Mutating a Minibinder Against Desulfoferrodoxin

The target was bacterial desulfoferrodoxin: MCKEPKFLVCKHCGNMVSMIHESGVEMICCGDPMTVMIPNTTDAAQEKHVPVITVNGTTVTVDIGSAPHPMTPEHHIEWIFLETAEGRQRKCLAQDGKPQAVFELTAGDKVISAYEYCNLHGLWKAAL

The starting design was a helical minibinder of 88 residues: GMSYEELKEFQEEIEEEFGVKDERRFFVFKYLIMQGEEEEAIERVEETADKYGLEGEKRERFIEKMREFLEERRKFIEKYDEEEAEEQ

A model of the two together, with the target as the first chain:
């Protein structure tokens, strides 16, 4: 059974990881514990950052957000991450593309949540 | 605020003047400012100066230029926060 996604960042070098299995021991990078990234905590507009999940059969569309997020070199969504009952998928976005990712699931899989990372406003999450 | 091109030019100036070429450190500086952790961002700037062996007057100039960068970045993010609030 896959645990809830957890993202960590090193405040010294910028390494960013997601945990596959947690032992309870802190992850050390550059001599210090890595920082747990907490979604939905920066001061920014929720309607532009909270992912919007649309499920149509086995096709899942994640839009960022209900009002489309800007996609410029200065301000953009870097990636969208989908949590499902059976697994995880992450798609990197082009800086000048749509603030959107489309995922295909196997039959019987179920969407749990989606995350996005904004270069100015950090990690954001929506759950079904 | 600092456009993409201005950021690239700034990074090139830092490399040329101080020999500091560390795109990953610039990610960290930006990340910490995004999180409102200005003091920690300054600590990372000082660590970067140590890593590249900057001393004396050159070190002080590097730190001052980086403090200005961090403040410009904070203002840049605040500008976009204000624009998003007005669009609601």
């Amino acid at each position: 059974m896959c645990k809830e996604p957890k993202f960590l960042v090193c405040k010294h070098c910028g390494n960013m990881v997601s945990m596959i299995h947690e032992s309870g021991v802190e992850m050390i990078c550059c001599g210090d514990p890595m920082t747990v990234m907490i979604p939905n905590t920066t001061d920014a507009a929720q309607e532009k950052h909270v992912p919007v999940i649309t499920v149509n059969g086995t096709t899942v569309t994640v839009d960022i957000g209900s009002a489309p997020h800007p996609m410029t070199p200065e301000h953009h969504i870097e990636w969208i991450f989908l949590e499902t009952a059976e697994g995880r998928q992450r798609k990197c976005l082009a800086q000048d593309g749509k603030p959107q990712a489309v995922f295909e699931l196997t039959a019987g899989d179920k969407v749990i949540s989606a995350y996005e990372y904004c270069n100015l406003h950090g990690l954001w999450k929506a759950a079904l | 605020g600092m456009s993409y091109e201005e950021l690239k030019e700034f990074q090139e100036e830092i490399e040329e003047e101080f020999g500091v070429k560390d795109e990953r450190r610039f990610f960290v500086f930006k990340y910490l400012i995004m999180q409102g952790e200005e003091e920690e961002a300054i600590e990372r700037v000082e660590e970067t100066a140590d890593k590249y062996g900057l001393e004396g007057e050159k070190r002080e100039r590097f730190i001052e230029k980086m403090r200005e960068f961090l403040e410009e970045r904070r203002k840049f993010i605040e500008k976009y926060d204000e624009e998003e609030a007005e669009e609601q």

All structures and effects on binding described here were computed, and none was measured in the laboratory.

The site had two main parts. Target residues V9 to G14, a strand and the loop following it, faced helices 2 and 3 of the binder. Target residues P73 to H75 and L120 to G122 faced helix 4 and parts of helices 1 and 2. At the edge, the binder's C-terminal end reached target A45, E47 and K48. Each step below mutated the binder, starting from the running best, and compared the result with it.

Step 1. The mutation I42→V gave binding that was, by prediction, probably indistinguishable from that of the starting design. Neither isoleucine nor valine at this helix 3 position kept a stable contact with the target. Removing one carbon from a branched side chain was apparently tolerated, but the starting design remained the running best.

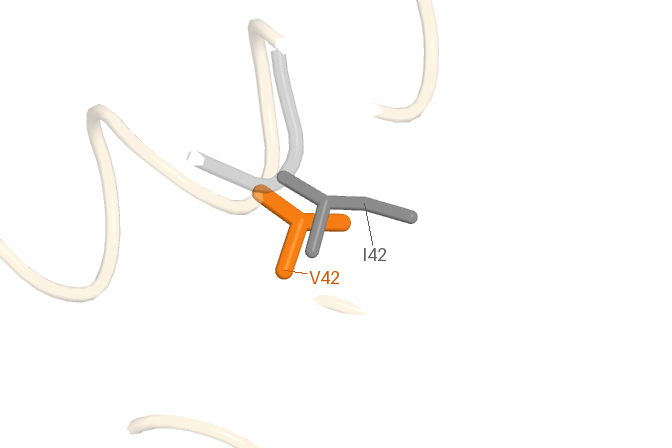
Binder I42→V, with the old side chain in gray and the new in orange; target residues, blue in close-ups, are too distant to appear here. Each close-up shows one of several predicted models, with close polar atoms joined by dashes; only those that persist from model to model count as bonds in the text.

Step 2. For F76→R, the predicted outcome was a loss of affinity. Binder F76, in helix 4, had rested against target E74 and L120. Although arginine can pair with glutamate, this variant could not be placed reliably on the target, so its contacts were unknown. Losing a nonpolar ring beside the leucine was a plausible cause. F76 was retained.

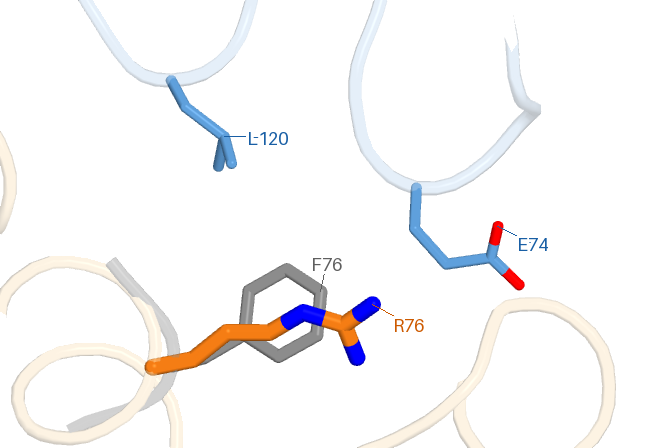
Binder F76→R, shown with target E74 and L120.

Step 3. In short, L32→I was predicted to bind worse. Binder L32, in helix 2, had lain against target K11, whose long hydrocarbon stem offers a packing surface. The variant gave no trustworthy model of the complex. Isoleucine branches closer to the backbone than leucine and may have fitted the helix or the lysine less well. The mutation was discarded.

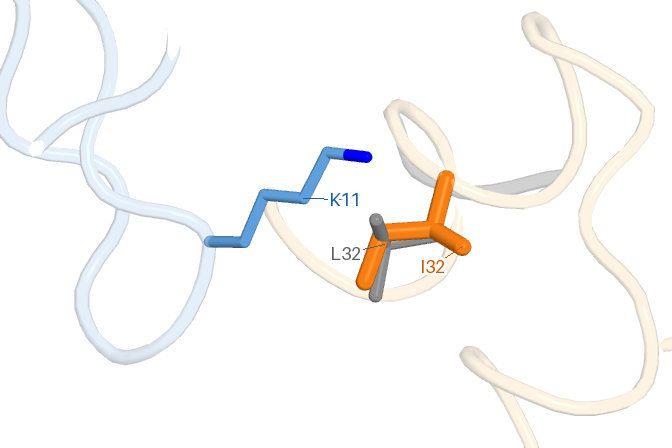
Binder L32→I, shown with target K11.

Step 4. The binder bearing Y4→L performed like the running best in the calculations. Tyrosine at this helix 1 position had packed against target P73 and E74 and made a backbone hydrogen bond to E74. Leucine kept both packing contacts without the bond, suggesting that neither the bond nor the aromatic ring was essential. Y4 stayed.

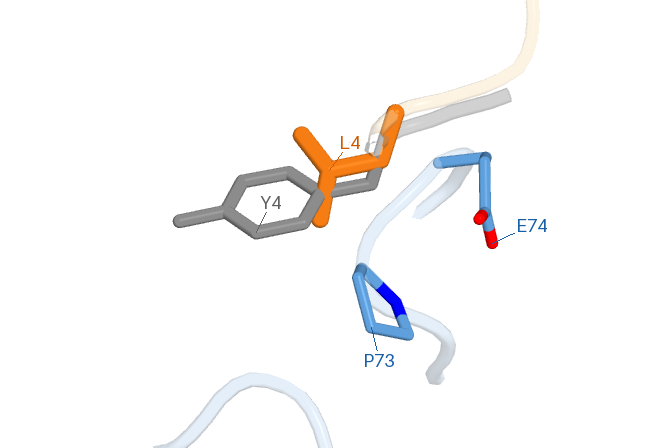
Binder Y4→L, shown with target P73 and E74.

Step 5. The computed effect of R73→V on binding was favorable. The arginine, in helix 4, had only grazed target N119 and L120, and valine made no lasting contact. Elsewhere, binder V28 gained packing with target H12, and binder E84 a hydrogen bond to target H75. Binder Y4 and R44 lost their hydrogen bonds to the target, and binder M34 lost touch with target G122. These mixed shifts offered no clear explanation, although removing a charge near L120 may have helped. This variant became the running best.

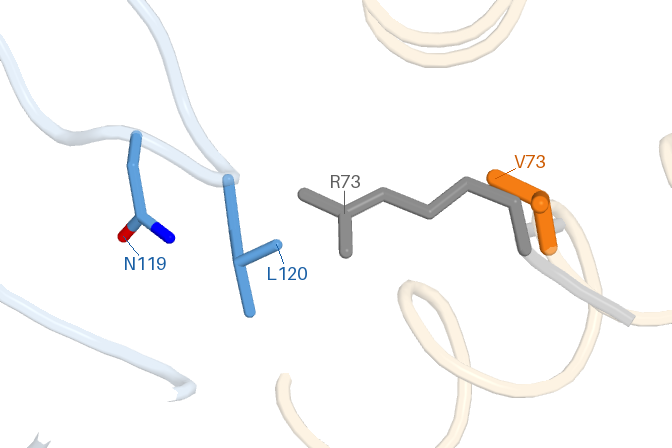
Binder R73→V, shown with target N119 and L120.

Step 6. The variant combining E47→D and I77→V was modelled as a far worse binder than the running best. Binder E47, in helix 3, had hydrogen-bonded to target H12, while binder I77, in helix 4, had brushed target L120 and H121. Both side chains became one carbon shorter, and no dependable bound arrangement emerged. Aspartate may have fallen short of the histidine, but the two effects could not be separated. Neither mutation was kept.

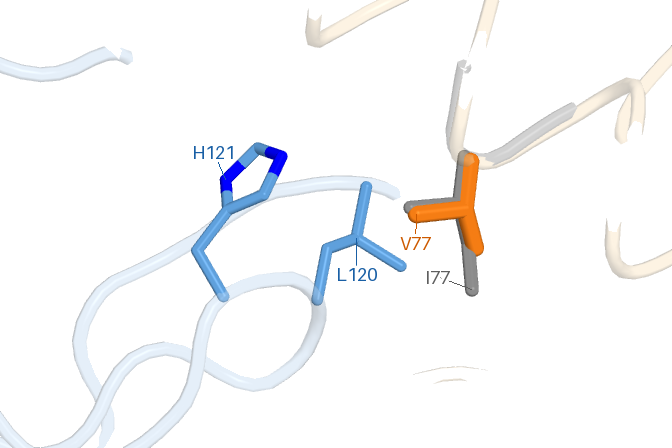
Binder I77→V, shown with target L120 and H121.

Step 7. The prediction flagged F27→W as probably tighter than the running best. Phenylalanine at this helix 2 position had covered target G14 and M16, whereas tryptophan covered V9 and G14. Glycine leaves the backbone exposed, and the broader indole ring may have filled the shallow surface there more completely. W27 was carried forward alongside V73.

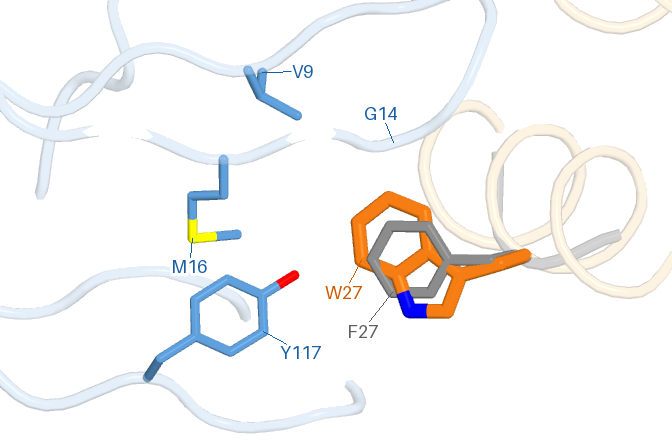
Binder F27→W, shown with target V9, G14, M16 and Y117.

Step 8. For E37→D together with R44→A, the predicted outcome was reduced affinity. Binder E37, in a loop, had formed a salt bridge with target K11, and binder R44, in helix 3, had leaned on target H12. Neither shorter replacement maintained a target contact. Either loss, or both, could have accounted for the result, and the pair was dropped.

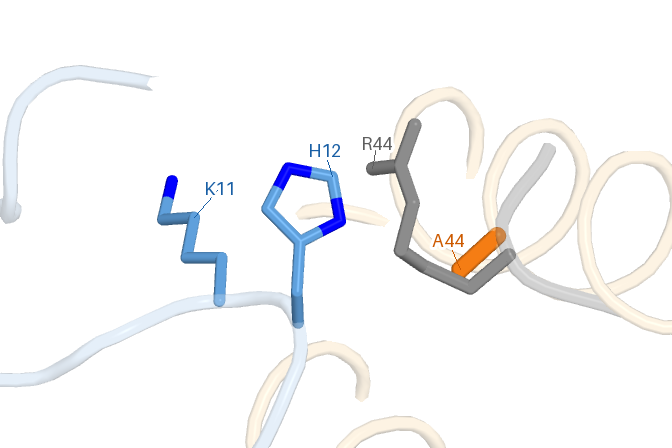
Binder R44→A, shown with target K11 and H12.

Step 9. In brief, the forecast for M34→S was worse binding. Binder M34, in helix 2, had packed against target L120 and H121, but serine only skimmed target T42 and L120. Binder K30 gained contact with target L120, while binder V28 lost contact with target K11. A small polar side chain probably could not replace methionine's long nonpolar one. The running best was unchanged.

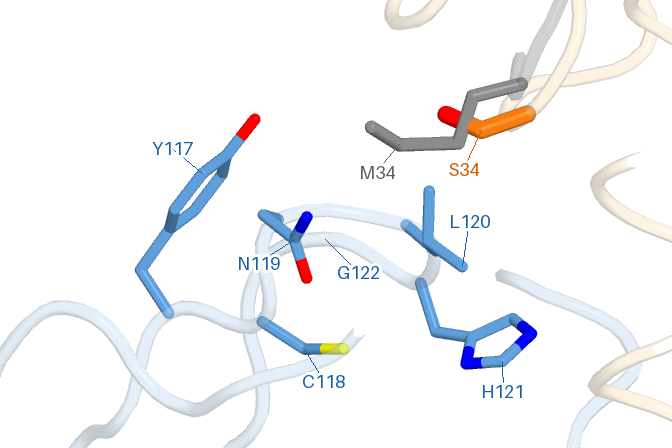
Binder M34→S, shown with target residues Y117 through G122.

Step 10. The binder bearing W27→F and Y80→M was predicted to underperform the running best by a wide margin. Phenylalanine returned to target G14 and M16, giving up V9. In helix 4, binder Y80 had spanned target E74, H75 and L120, whereas methionine reached only L120. Step 7 implied that the reversal at position 27 carried a cost, and the narrower contact at position 80 probably added to it, though Y80→M was never tried alone. Both were rejected.

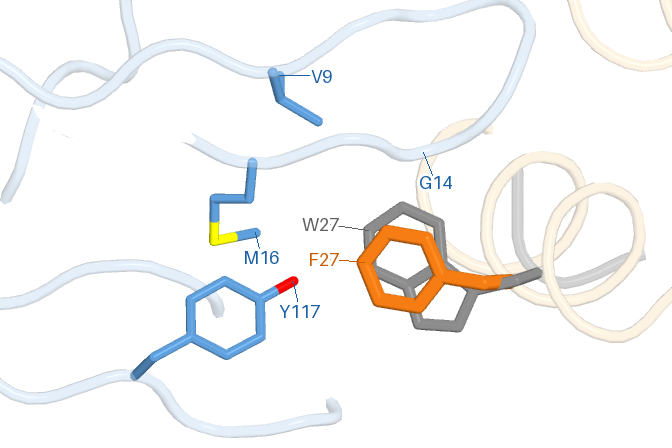
Binder W27→F, shown with target V9, G14, M16 and Y117.

Step 11. The mutation V73→Y had a favorable effect on computed binding. Valine had held no persistent target contact, while tyrosine lightly touched target N119 and L120. Arginine had done the same, so reach alone did not explain the gain. An uncharged ring may have suited the edge of this nonpolar patch, or supported the binder's own fold. Y73 joined the running best.

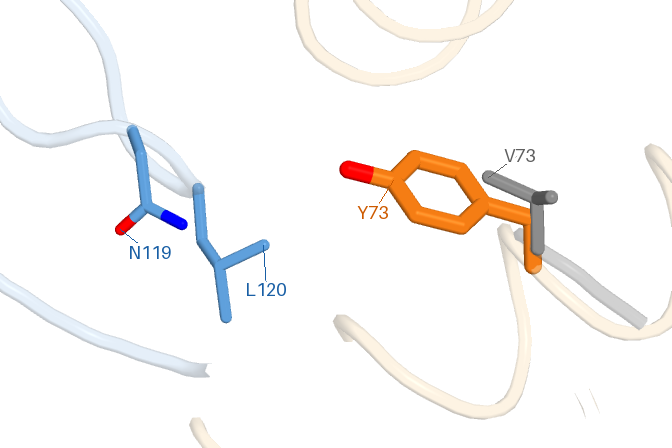
Binder V73→Y, shown with target N119 and L120.

Step 12. Against this target, the R44→I variant was expected to be a worse binder than the running best. Arginine had packed against target H12, but isoleucine made only glancing contact with target K11 and H12. A long, flexible side chain probably reached the histidine more easily, an interpretation also consistent with the alanine variant in step 8. R44 was retained.

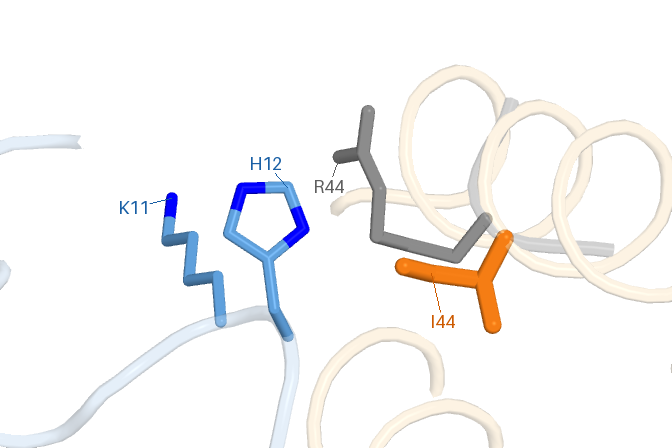
Binder R44→I, shown with target K11 and H12.

Step 13. The prediction flagged Y73→D as probably much looser than the running best. Aspartate lost tyrosine's light contacts with target N119 and L120. Gains elsewhere did not compensate: binder R25 and R44 formed hydrogen bonds with target H12, the former to its backbone, and binder W27 met target Y117. Together with steps 5 and 11, this suggested that charge of either sign was unwelcome at position 73, although the contacts did not explain so large a loss. Y73 stayed.

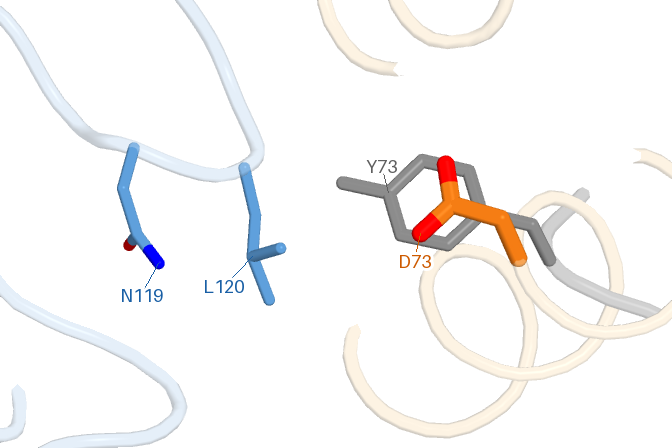
Binder Y73→D, shown with target N119 and L120.

Step 14. For R24→G together with I42→V, the predicted outcome was a gain of affinity. Binder position 24, in helix 2, grazed target C13 both before and after, and position 42 still had no stable target contact. Binder V28 gained packing against target H12. Because I42→V alone had been neutral in step 1, R24→G was the likelier contributor, although that test used an earlier background. Glycine may have let helix 2 settle differently against the target loop. Both mutations were carried forward.

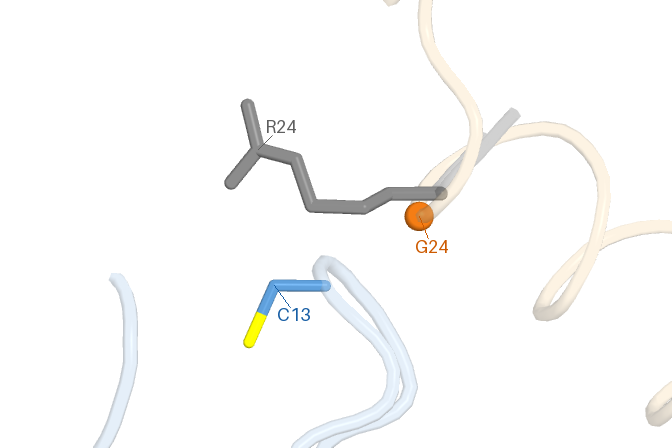
Binder R24→G, shown with target C13.

Step 15. Put simply, E40→H with I77→A was predicted to bind far worse. Binder E40, in helix 3, had formed a salt bridge with target K11, against which histidine merely packed. Binder I77 had brushed target L120 and H121, and alanine brushed only L120. Binder M34 also lost target H121 and G122, while binder F76 gained target E74. The missing charge pair and the thinner packing were both plausible causes, and neither was isolated. The pair was discarded.

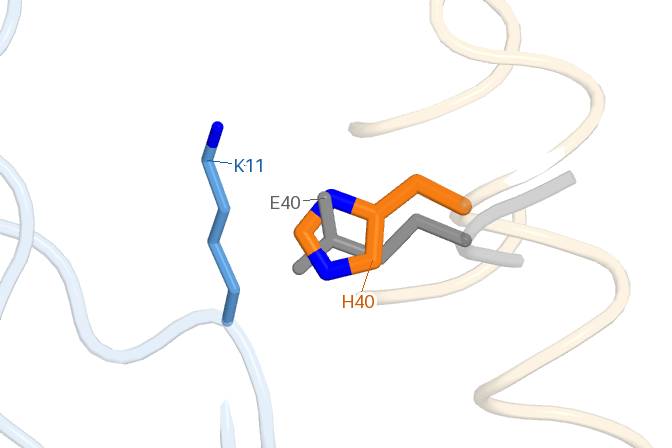
Binder E40→H, shown with target K11.

Step 16. The binder bearing M34→S, now on the updated background, underperformed the running best in predicted binding. Methionine had contacted target T42, L120, H121 and G122, while serine only just reached T42 and L120. New packing between binder Y31 and target Y117 did not make up the difference. Agreement with step 9 strengthened the inference that this position benefited from nonpolar bulk. M34 was kept.

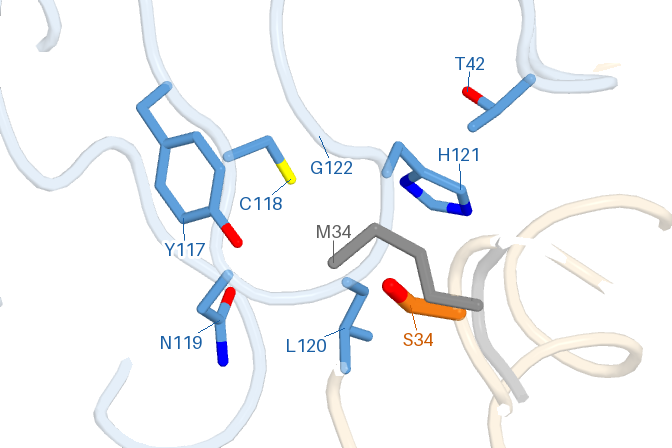
Binder M34→S, shown with target T42 and Y117 through G122.

The best design overall came from step 14 and differed from the start by R24→G, F27→W, I42→V and R73→Y. It was predicted to bind far better than the starting design, and its interface was modelled with confidence.

Its sequence was: GMSYEELKEFQEEIEEEFGVKDEGRFWVFKYLIMQGEEEEAVERVEETADKYGLEGEKRERFIEKMREFLEEYRKFIEKYDEEEAEEQ

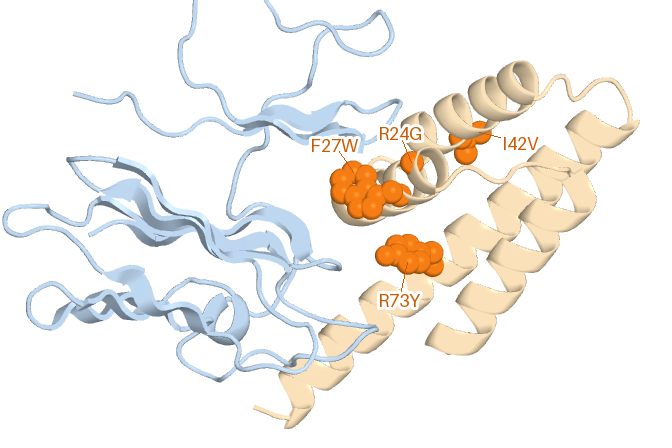
The final complex, with the target in pale blue, the binder in pale orange and the side chains that differ from the start as orange spheres.

Along the target's V9 to M16 segment, the predictions favored a large aromatic side chain at binder position 27, with tryptophan ahead of phenylalanine, and leucine over isoleucine at position 32. They also favored keeping long polar partners for target K11 and H12: binder E40 for the salt bridge, R44 for packing and E47 for a hydrogen bond. The evidence for both glutamates came only from paired mutations, as did that for glycine at binder position 24.

Around target L120, the predictions favored bulky, uncharged binder residues: methionine at 34, phenylalanine at 76, tyrosine at 73 and probably tyrosine at 80. Binder positions 4 and 42 tolerated the nonpolar replacements tried. The changes to avoid, by these predictions, were placing a charge at 73 or 76, shrinking 34 to serine, and shortening the side chains that reached target K11 and H12.